Side-chain preferences of a minibinder against an archaeal helix-turn-helix protein

A binder at this site must fit a surface where charged side chains lie among aromatic and aliphatic ones, spread over helices, strands and loops. The target is a helix-turn-helix type 11 domain-containing protein from unclassified Theionarchaea, and the binder has 63 residues and three helices. All structures and binding effects described here are computed, not measured.

Target sequence: MIKILINEKTQKIFWFLWKNKKEPYTIRETAQKTGVSYGSTWSILKEFEELQIVYGIEKKKAYLYVLNFENPLCFHVWSLLNALKRENIDIDASLKEKIGQIKEGFAVHYAINGVSKIICCSEKRFKNVESMNFEDFKNFLHKKKGLYNILWNNGIILVGEKKFFDFMWKIAEKRVIGVGT

Starting binder: SLFRRLDQAVNIVAAETGSDDVSSLRYIAERVLYRLLFSDDDDDIESDFSDEELSFIRAIRRV

Predicted starting complex, target first:
């Protein structure tokens, strides 16, 4: 039985692993960091593992979990949860119309030092919002320290979740493979 | 794909070191992989990796 991701505890555990992608965690660490009970955390992580949304890493006397980004279910869970968070972002009608015109691209809401910002990435440029094409966006991520992880971990996608996920994941894959050195 | 690279890298390093402790090698390989995947661009200094971790980086990239 696939568990529906409406449960608040399930959302907390997924978001914790998403925001802390680089590090694996035990059930106990995940429970402590999220404030979800050990029993609920155990049940949720075991179901995630059964669905291959996470996979387990054995280290002597510990069993650790990390997100499985190559399983499409990881994207679908994230996309659903992103859509729920997106509903809480108040954007004006003019900007909402501009974002609605994006056909092949994405728009990302994020915050730095408590200041909310939006970046639109598509071939079409928009006034009164930070807007760039894909090559410029890639260069921008490389130039601004920490921005890649801020957007990946804490960004809320206003439109184009799949395009954003594929774009950011492709960058991550190239770091491992080292193509083009 | 990345899982296949990770499995192959573990086999390469196991052969190079003569180790039969595959679960420990896999743990290190997975830690290295996820640190590479999600590092900031400014965090690409290989001096932060141990010699053992560098062996996994080289092995992952060979396959």
């Amino acid at each position: 039985m696939i568990k529906i991701l409406i449960n608040e505890k399930t959302q907390k555990i997924f978001w914790f692993l998403w925001k802390n992608k680089k590090e694996p965690y035990t059930i106990r660490e995940t429970a402590q960091k999220t404030g979800v009970s050990y029993g609920s955390t155990w049940s949720i992580l075991k179901e995630f593992e059964e669905l291959q949304i996470v996979y387990g890493i054995e280290k002597k006397k510990a069993y650790l979990y990390v997100l499985n980004f190559e399983n499409p279910l990881c994207f679908h869970v994230w996309s659903l949860l992103n859509a729920l968070k997106r509903e809480n972002i108040d954007i004006d009608a003019s900007l909402k119309e501009k974002i609605g015109q994006i056909k092949e691209g994405f728009a990302v809401h994020y915050a730095i030092n408590g200041v909310s910002k939006i970046i639109c990435c598509s071939e079409k440029r928009f006034k009164n919002v930070e807007s760039m094409n894909f090559e410029d966006f890639k260069n921008f991520l490389h130039k601004k320290k920490g921005l890649y992880n801020i957007l990946w971990n804490n960004g809320i996608i206003l439109v184009g979740e799949k395009k954003f996920f594929d774009f950011m994941w492709k960058i991550a894959e190239k770091r491992v493979i080292g193509v083009g050195t | 794909s990345l899982f296949r690279r990770l499995d192959q890298a573990v086999n390469i390093v196991a052969a190079e070191t003569g180790s039969d402790d595959v679960s420990s090698l896999r743990y290190i390989a997975e830690r290295v992989l996820y640190r590479l995947l999600f590092s900031d661009d400014d965090d690409d200094i290989e001096s932060d990796f141990s010699d053992e971790e560098l062996s996994f980086i080289r092995a992952i990239r060979r396959v």

Each variant carries binder mutations made on the parent sequence, meaning the best design up to that point.

Y27W+L37M+F38W+R61L alters helices 2 and 3. Binder Y27 lies against target I57, K59 and L64, binder L37 and F38 both touch target W169, and binder R61 hydrogen-bonds to the target backbone. Predicted affinity decreases sharply. No reliable bound structure emerges, and the loss cannot be assigned to any one mutation.

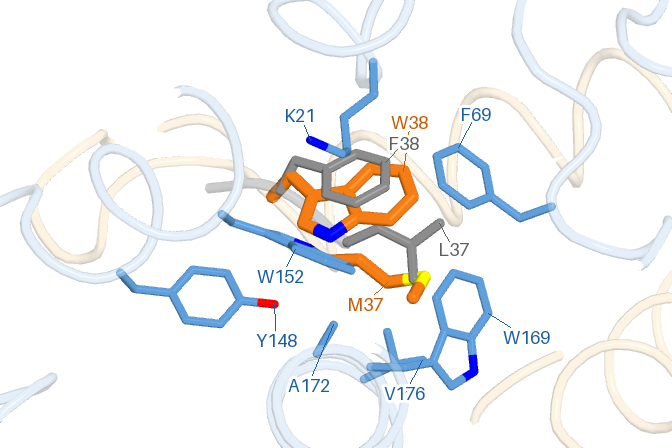
F38W and L37M near target F69, W152, W169 and V176, with old side chains gray, new ones orange and target residues blue. The close-ups each come from a single predicted structure, whose polar contacts are dashed; the text follows the consensus of the predictions, so the two can differ.

D41L replaces a loop aspartate that hydrogen-bonds to target H142 and forms a salt bridge with target R175. The mutation is expected to enhance affinity. Leucine settles among target L141, H142, Y148, I171 and R175, suggesting that covering this largely nonpolar patch is worth more than the ion pair. D41L joins the parent sequence.

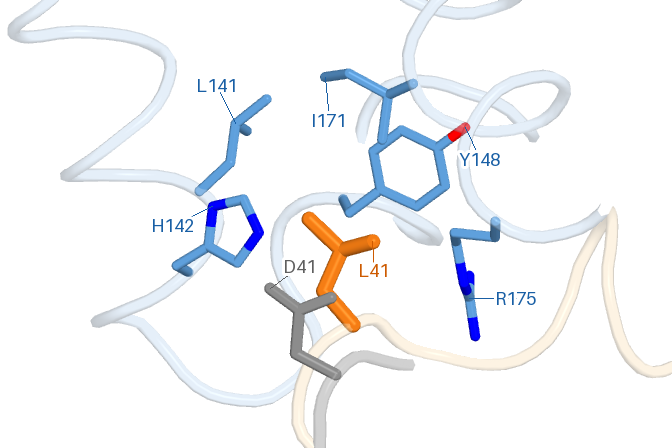
D41L with target L141, H142, Y148, I171 and R175.

F38D changes the end of helix 2, where phenylalanine rests among target K21, K22, F69, W152 and W169. The result is a large predicted loss. Aspartate touches only target K22, and a small charged group is probably a poor partner for the aromatic residues here.

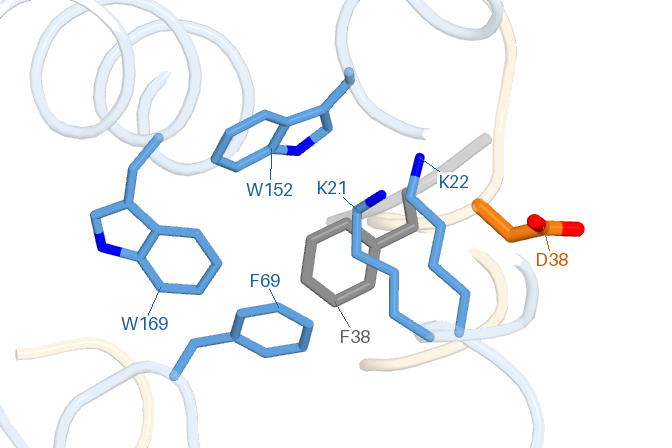
F38D with target K21, K22, F69, W152 and W169.

F3Y adds a hydroxyl to a helix 1 ring that contacts target Y55 and N68. Predicted affinity is essentially unchanged, and the parent sequence stays. Tyrosine lies against target Y55 and E70, apparently an even exchange.

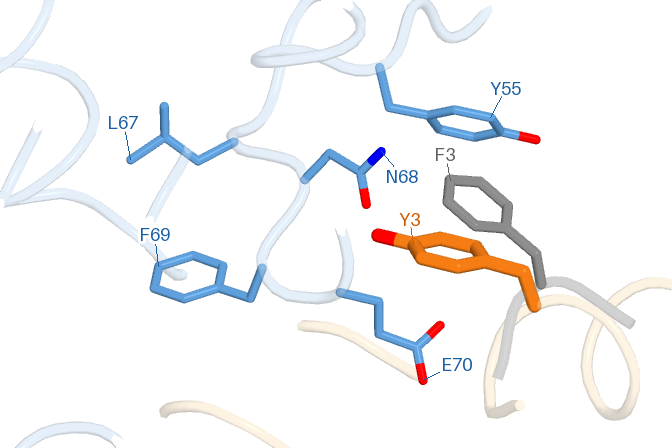
F3Y with target Y55, N68 and E70.

R31S+R61L removes two arginines. Binder R31 forms a salt bridge with target E23 and a hydrogen bond to the backbone of target K22, while binder R61 bonds to the backbone of target R175 and V176. The pair is expected to reduce affinity greatly. Serine makes no lasting contact, and leucine only leans on target V176 and G180. The missing polar interactions are a likely cause, although the two effects cannot be separated.

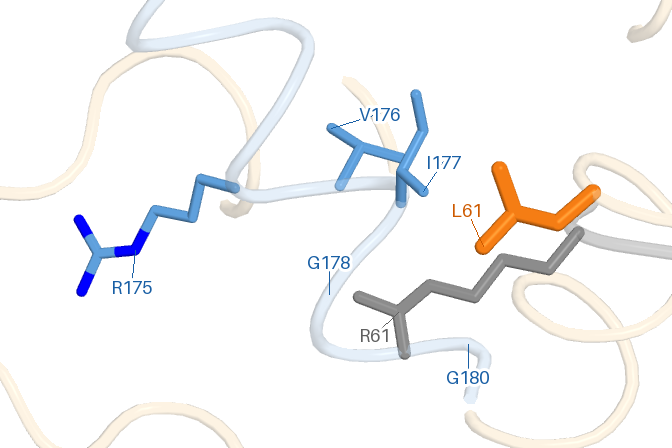
R61L with target R175, V176, I177 and G180.

F38S puts a small polar residue in place of the ring that meets target F69, W152 and W169. Predicted affinity falls steeply, and the binder can no longer be placed with confidence. Because serine is neutral, the result suggests that losing the ring is damaging even without the charge that aspartate brings.

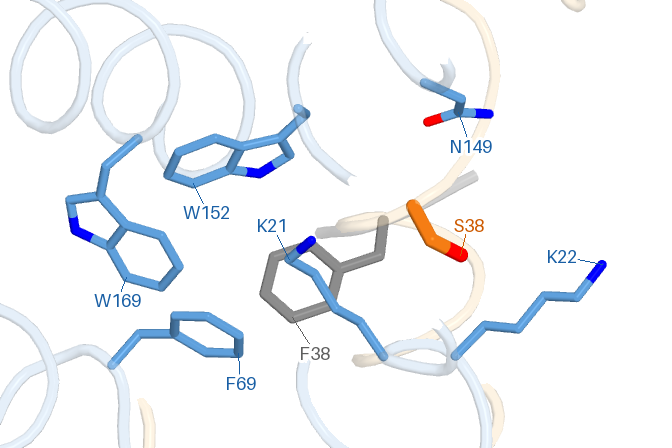
F38S with target K22, F69, W152 and W169.

R61F changes only the helix 3 arginine that bonds to the backbone of target R175 and V176. A large predicted loss follows. Phenylalanine touches target V176, I177, V179 and G180, while binder L2 and F38 lose some contacts. Nonpolar packing seems unable to replace the hydrogen bonds of arginine.

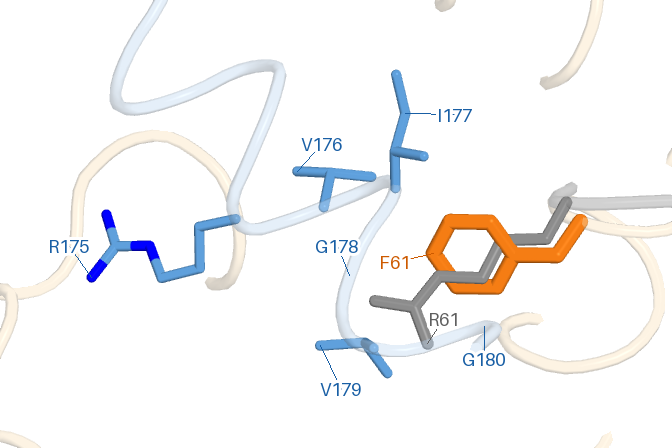
R61F with target R175, V176, I177, V179 and G180.

E30F+Y34L alters neighboring turns of helix 2. Binder E30 touches target I57, and binder Y34 lies on target Y55 and V66 while bonding to the backbone of target L67. Predicted affinity increases, and both mutations are carried forward. Phenylalanine spreads across target P24, Y55, I57 and V66, and leucine meets target K22, P24 and V66. Better coverage of this hydrophobic face plausibly outweighs the lost hydrogen bond, but neither mutation can be credited alone.

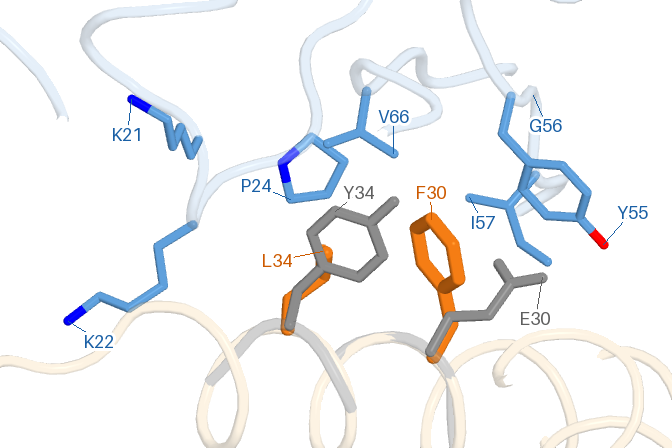
E30F and Y34L with target K22, P24, Y55, I57 and V66.

F3Y+L37A modifies the ring beside target Y55 and shortens a helix 2 leucine that contacts target W169, A172 and V176. Predicted affinity holds about level, so neither mutation is kept. Alanine only grazes the target. Binder L2 and F38 pick up contacts with target E173 and W152, respectively, which may compensate.

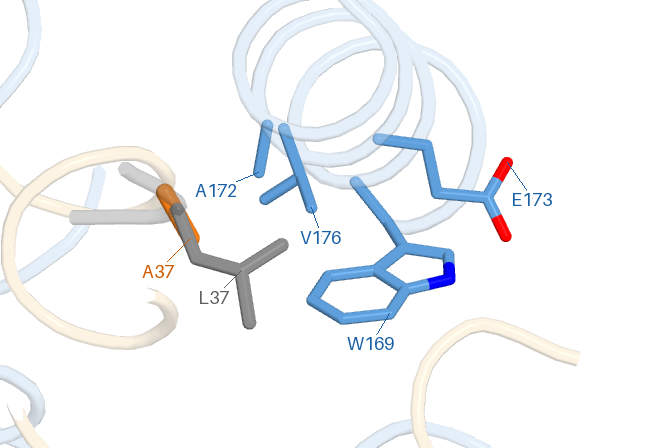
L37A with target W169, A172, E173 and V176.

F38Q+D40Q replaces the ring beside target F69 and W169 and a loop aspartate that bonds to the backbone of target G146. The variant is expected to reduce affinity substantially. Binder Q40 preserves that bond, but binder Q38 loses the aromatic contacts while still touching target K21 and K22. Given the earlier single mutations, the missing ring is the likelier cause.

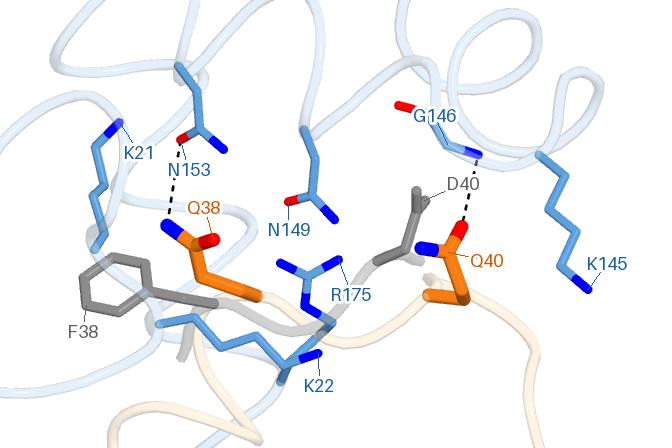
F38Q and D40Q with target K21, K22, G146 and N149.

L34F+L41D changes one leucine that contacts target K22, P24 and V66, and another that sits among target L141, Y148 and I171. Predicted affinity decreases. Phenylalanine retains only target V66, and aspartate merely brushes target H142 and R175. The loss fits a reversal of D41L, though the larger residue at binder position 34 may contribute.

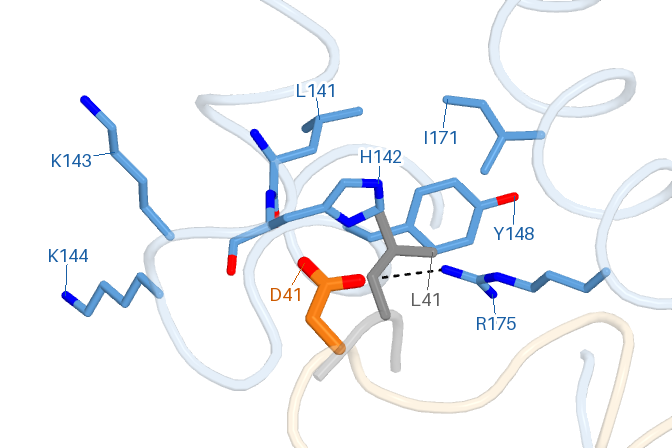
L41D with target L141, H142, Y148, I171 and R175.

F3Y appears alone on the current parent sequence, where phenylalanine touches target Y55. There is no appreciable predicted change, and it is not adopted. Tyrosine keeps the same contact, and its hydroxyl seems to find no partner on the target.

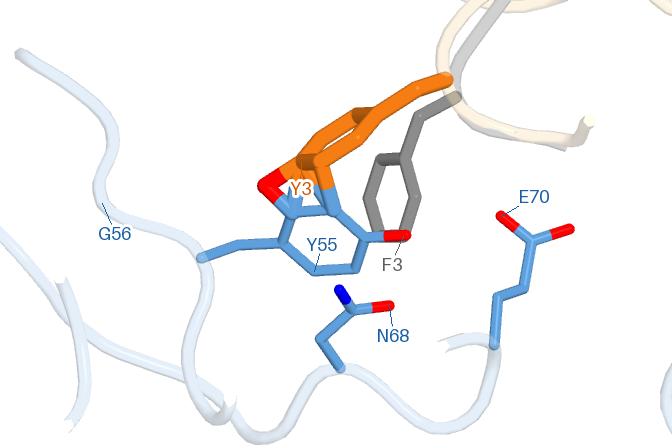
F3Y with target Y55, G56, N68 and E70.

S23D adds a charge to helix 2 where serine scarcely reaches target E58. Predicted affinity stays about the same, leaving the parent sequence in place. Aspartate sits close to the like-charged glutamate, but any repulsion is presumably weak at this edge of the interface.

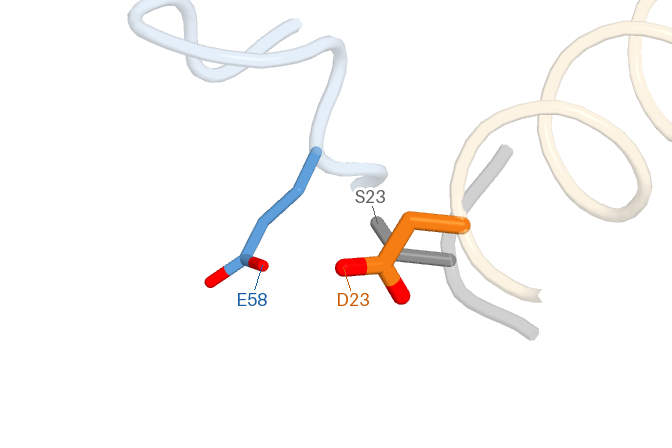
S23D with target E58.

F3Y+D40S alters the ring on target Y55 and the aspartate that contacts target G146 and N149. The predicted effect is neutral, and the variant is set aside. Serine gives up those contacts but keeps a main-chain hydrogen bond to target R175, suggesting that the aspartate side chain is dispensable.

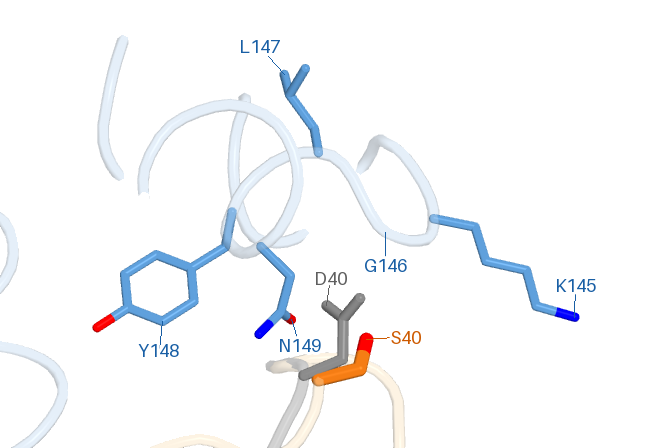
D40S with target K145, G146 and N149.

S1N+F30L changes the binder's first residue, in marginal contact with target E70, and the ring covering target P24, Y55, I57 and V66. Neither a gain nor a loss is predicted, and the parent sequence stands. Asparagine remains peripheral, and leucine touches only target I57. A smaller hydrophobic residue may therefore suffice at binder position 30.

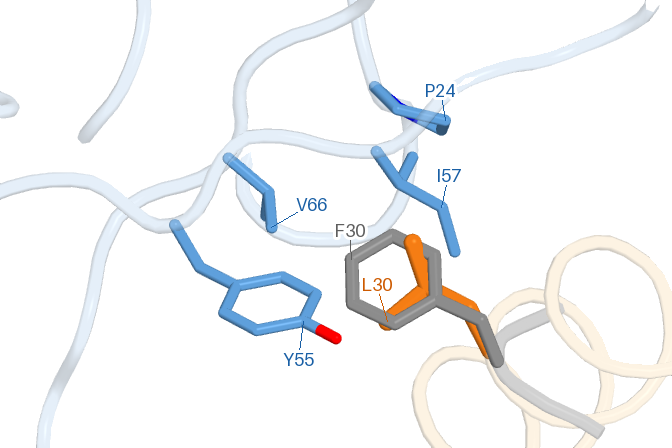
F30L with target P24, Y55, I57 and V66.

D42V replaces a loop aspartate lying against target K145. Predicted affinity barely moves, and the mutation is not retained. Valine touches the same lysine, which now forms a salt bridge with binder D43, perhaps offsetting the removed charge.

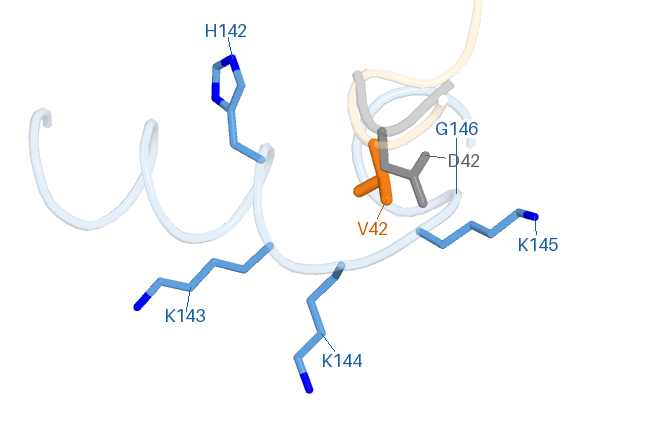
D42V with target K144, K145 and G146.

R31H+R61S replaces the arginines that pair with target E23 and with the backbone of target R175 and V176. The outcome is a predicted loss. Histidine hydrogen-bonds to target E23, while serine touches target V179 and G180 without the backbone bonds. The loss is milder than for R61F alone, so a bulky nonpolar group at binder position 61 may carry a penalty beyond the missing bonds.

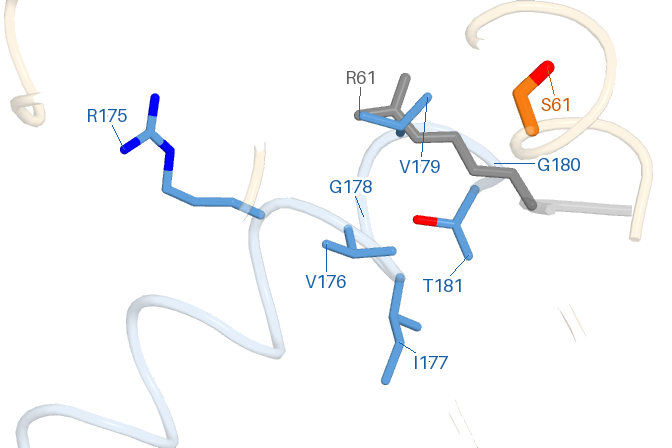
R61S with target R175, V176, V179 and G180.

F3Y+L6P+D42V+F56L spans the binder. Binder F3 contacts target Y55 and binder D42 contacts target K145, whereas binder L6 in helix 1 and F56 in helix 3 have no consistent target contact. The combination is expected to enhance affinity and becomes the parent sequence. Tyrosine now lies against target Y55, N68 and E70 and hydrogen-bonds to the backbone of target L67 and F69, while valine stays on target K145. F3Y and D42V are each neutral alone, so the gain appears to need at least some of the accompanying changes. Proline, which tends to disrupt helices, might reposition the tyrosine, but no variant isolates this effect.

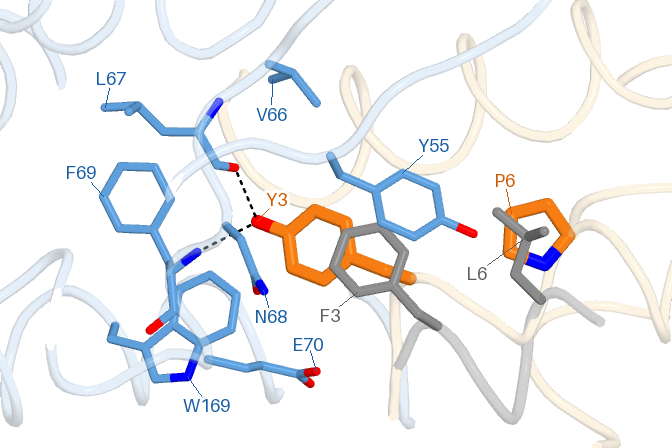
F3Y and L6P with target Y55, L67, N68, F69 and E70.

This last variant is the best design overall. It carries F3Y+L6P+E30F+Y34L+D41L+D42V+F56L, has a confidently modelled interface and shows a large predicted gain in affinity over the starting binder.

Final binder: SLYRRPDQAVNIVAAETGSDDVSSLRYIAFRVLLRLLFSDLVDDIESDFSDEELSLIRAIRRV

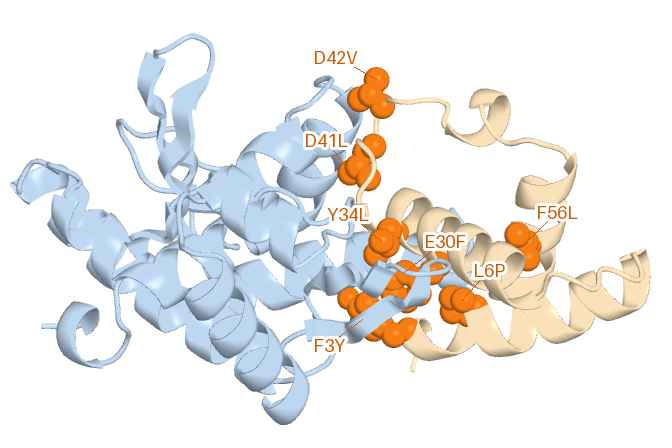
The final complex, with the target pale blue, the binder pale orange and side chains that differ from the start as orange spheres.

The predictions favor a hydrophobic face along helix 2 and the following loop, supported by specific polar contacts. They call for phenylalanine at binder position 38 against target F69 and W169, and leucine at binder position 41 against target L141, Y148 and I171. Nonpolar residues at binder positions 30 and 34, favored as a pair, cover the surface around target I57 and V66. Arginine is preferred at binder position 61, where it bonds to the target backbone, and possibly at position 31 opposite target E23, although that position never changes alone. Tyrosine at binder position 3 bonds to the target backbone only in combination with other mutations, while binder positions 1, 23, 37, 40 and 42 appear tolerant of the substitutions tried. The predictions argue against polar or charged replacements at binder position 38, aspartate at position 41, and giving up the arginine at position 61, especially for a bulky nonpolar side chain.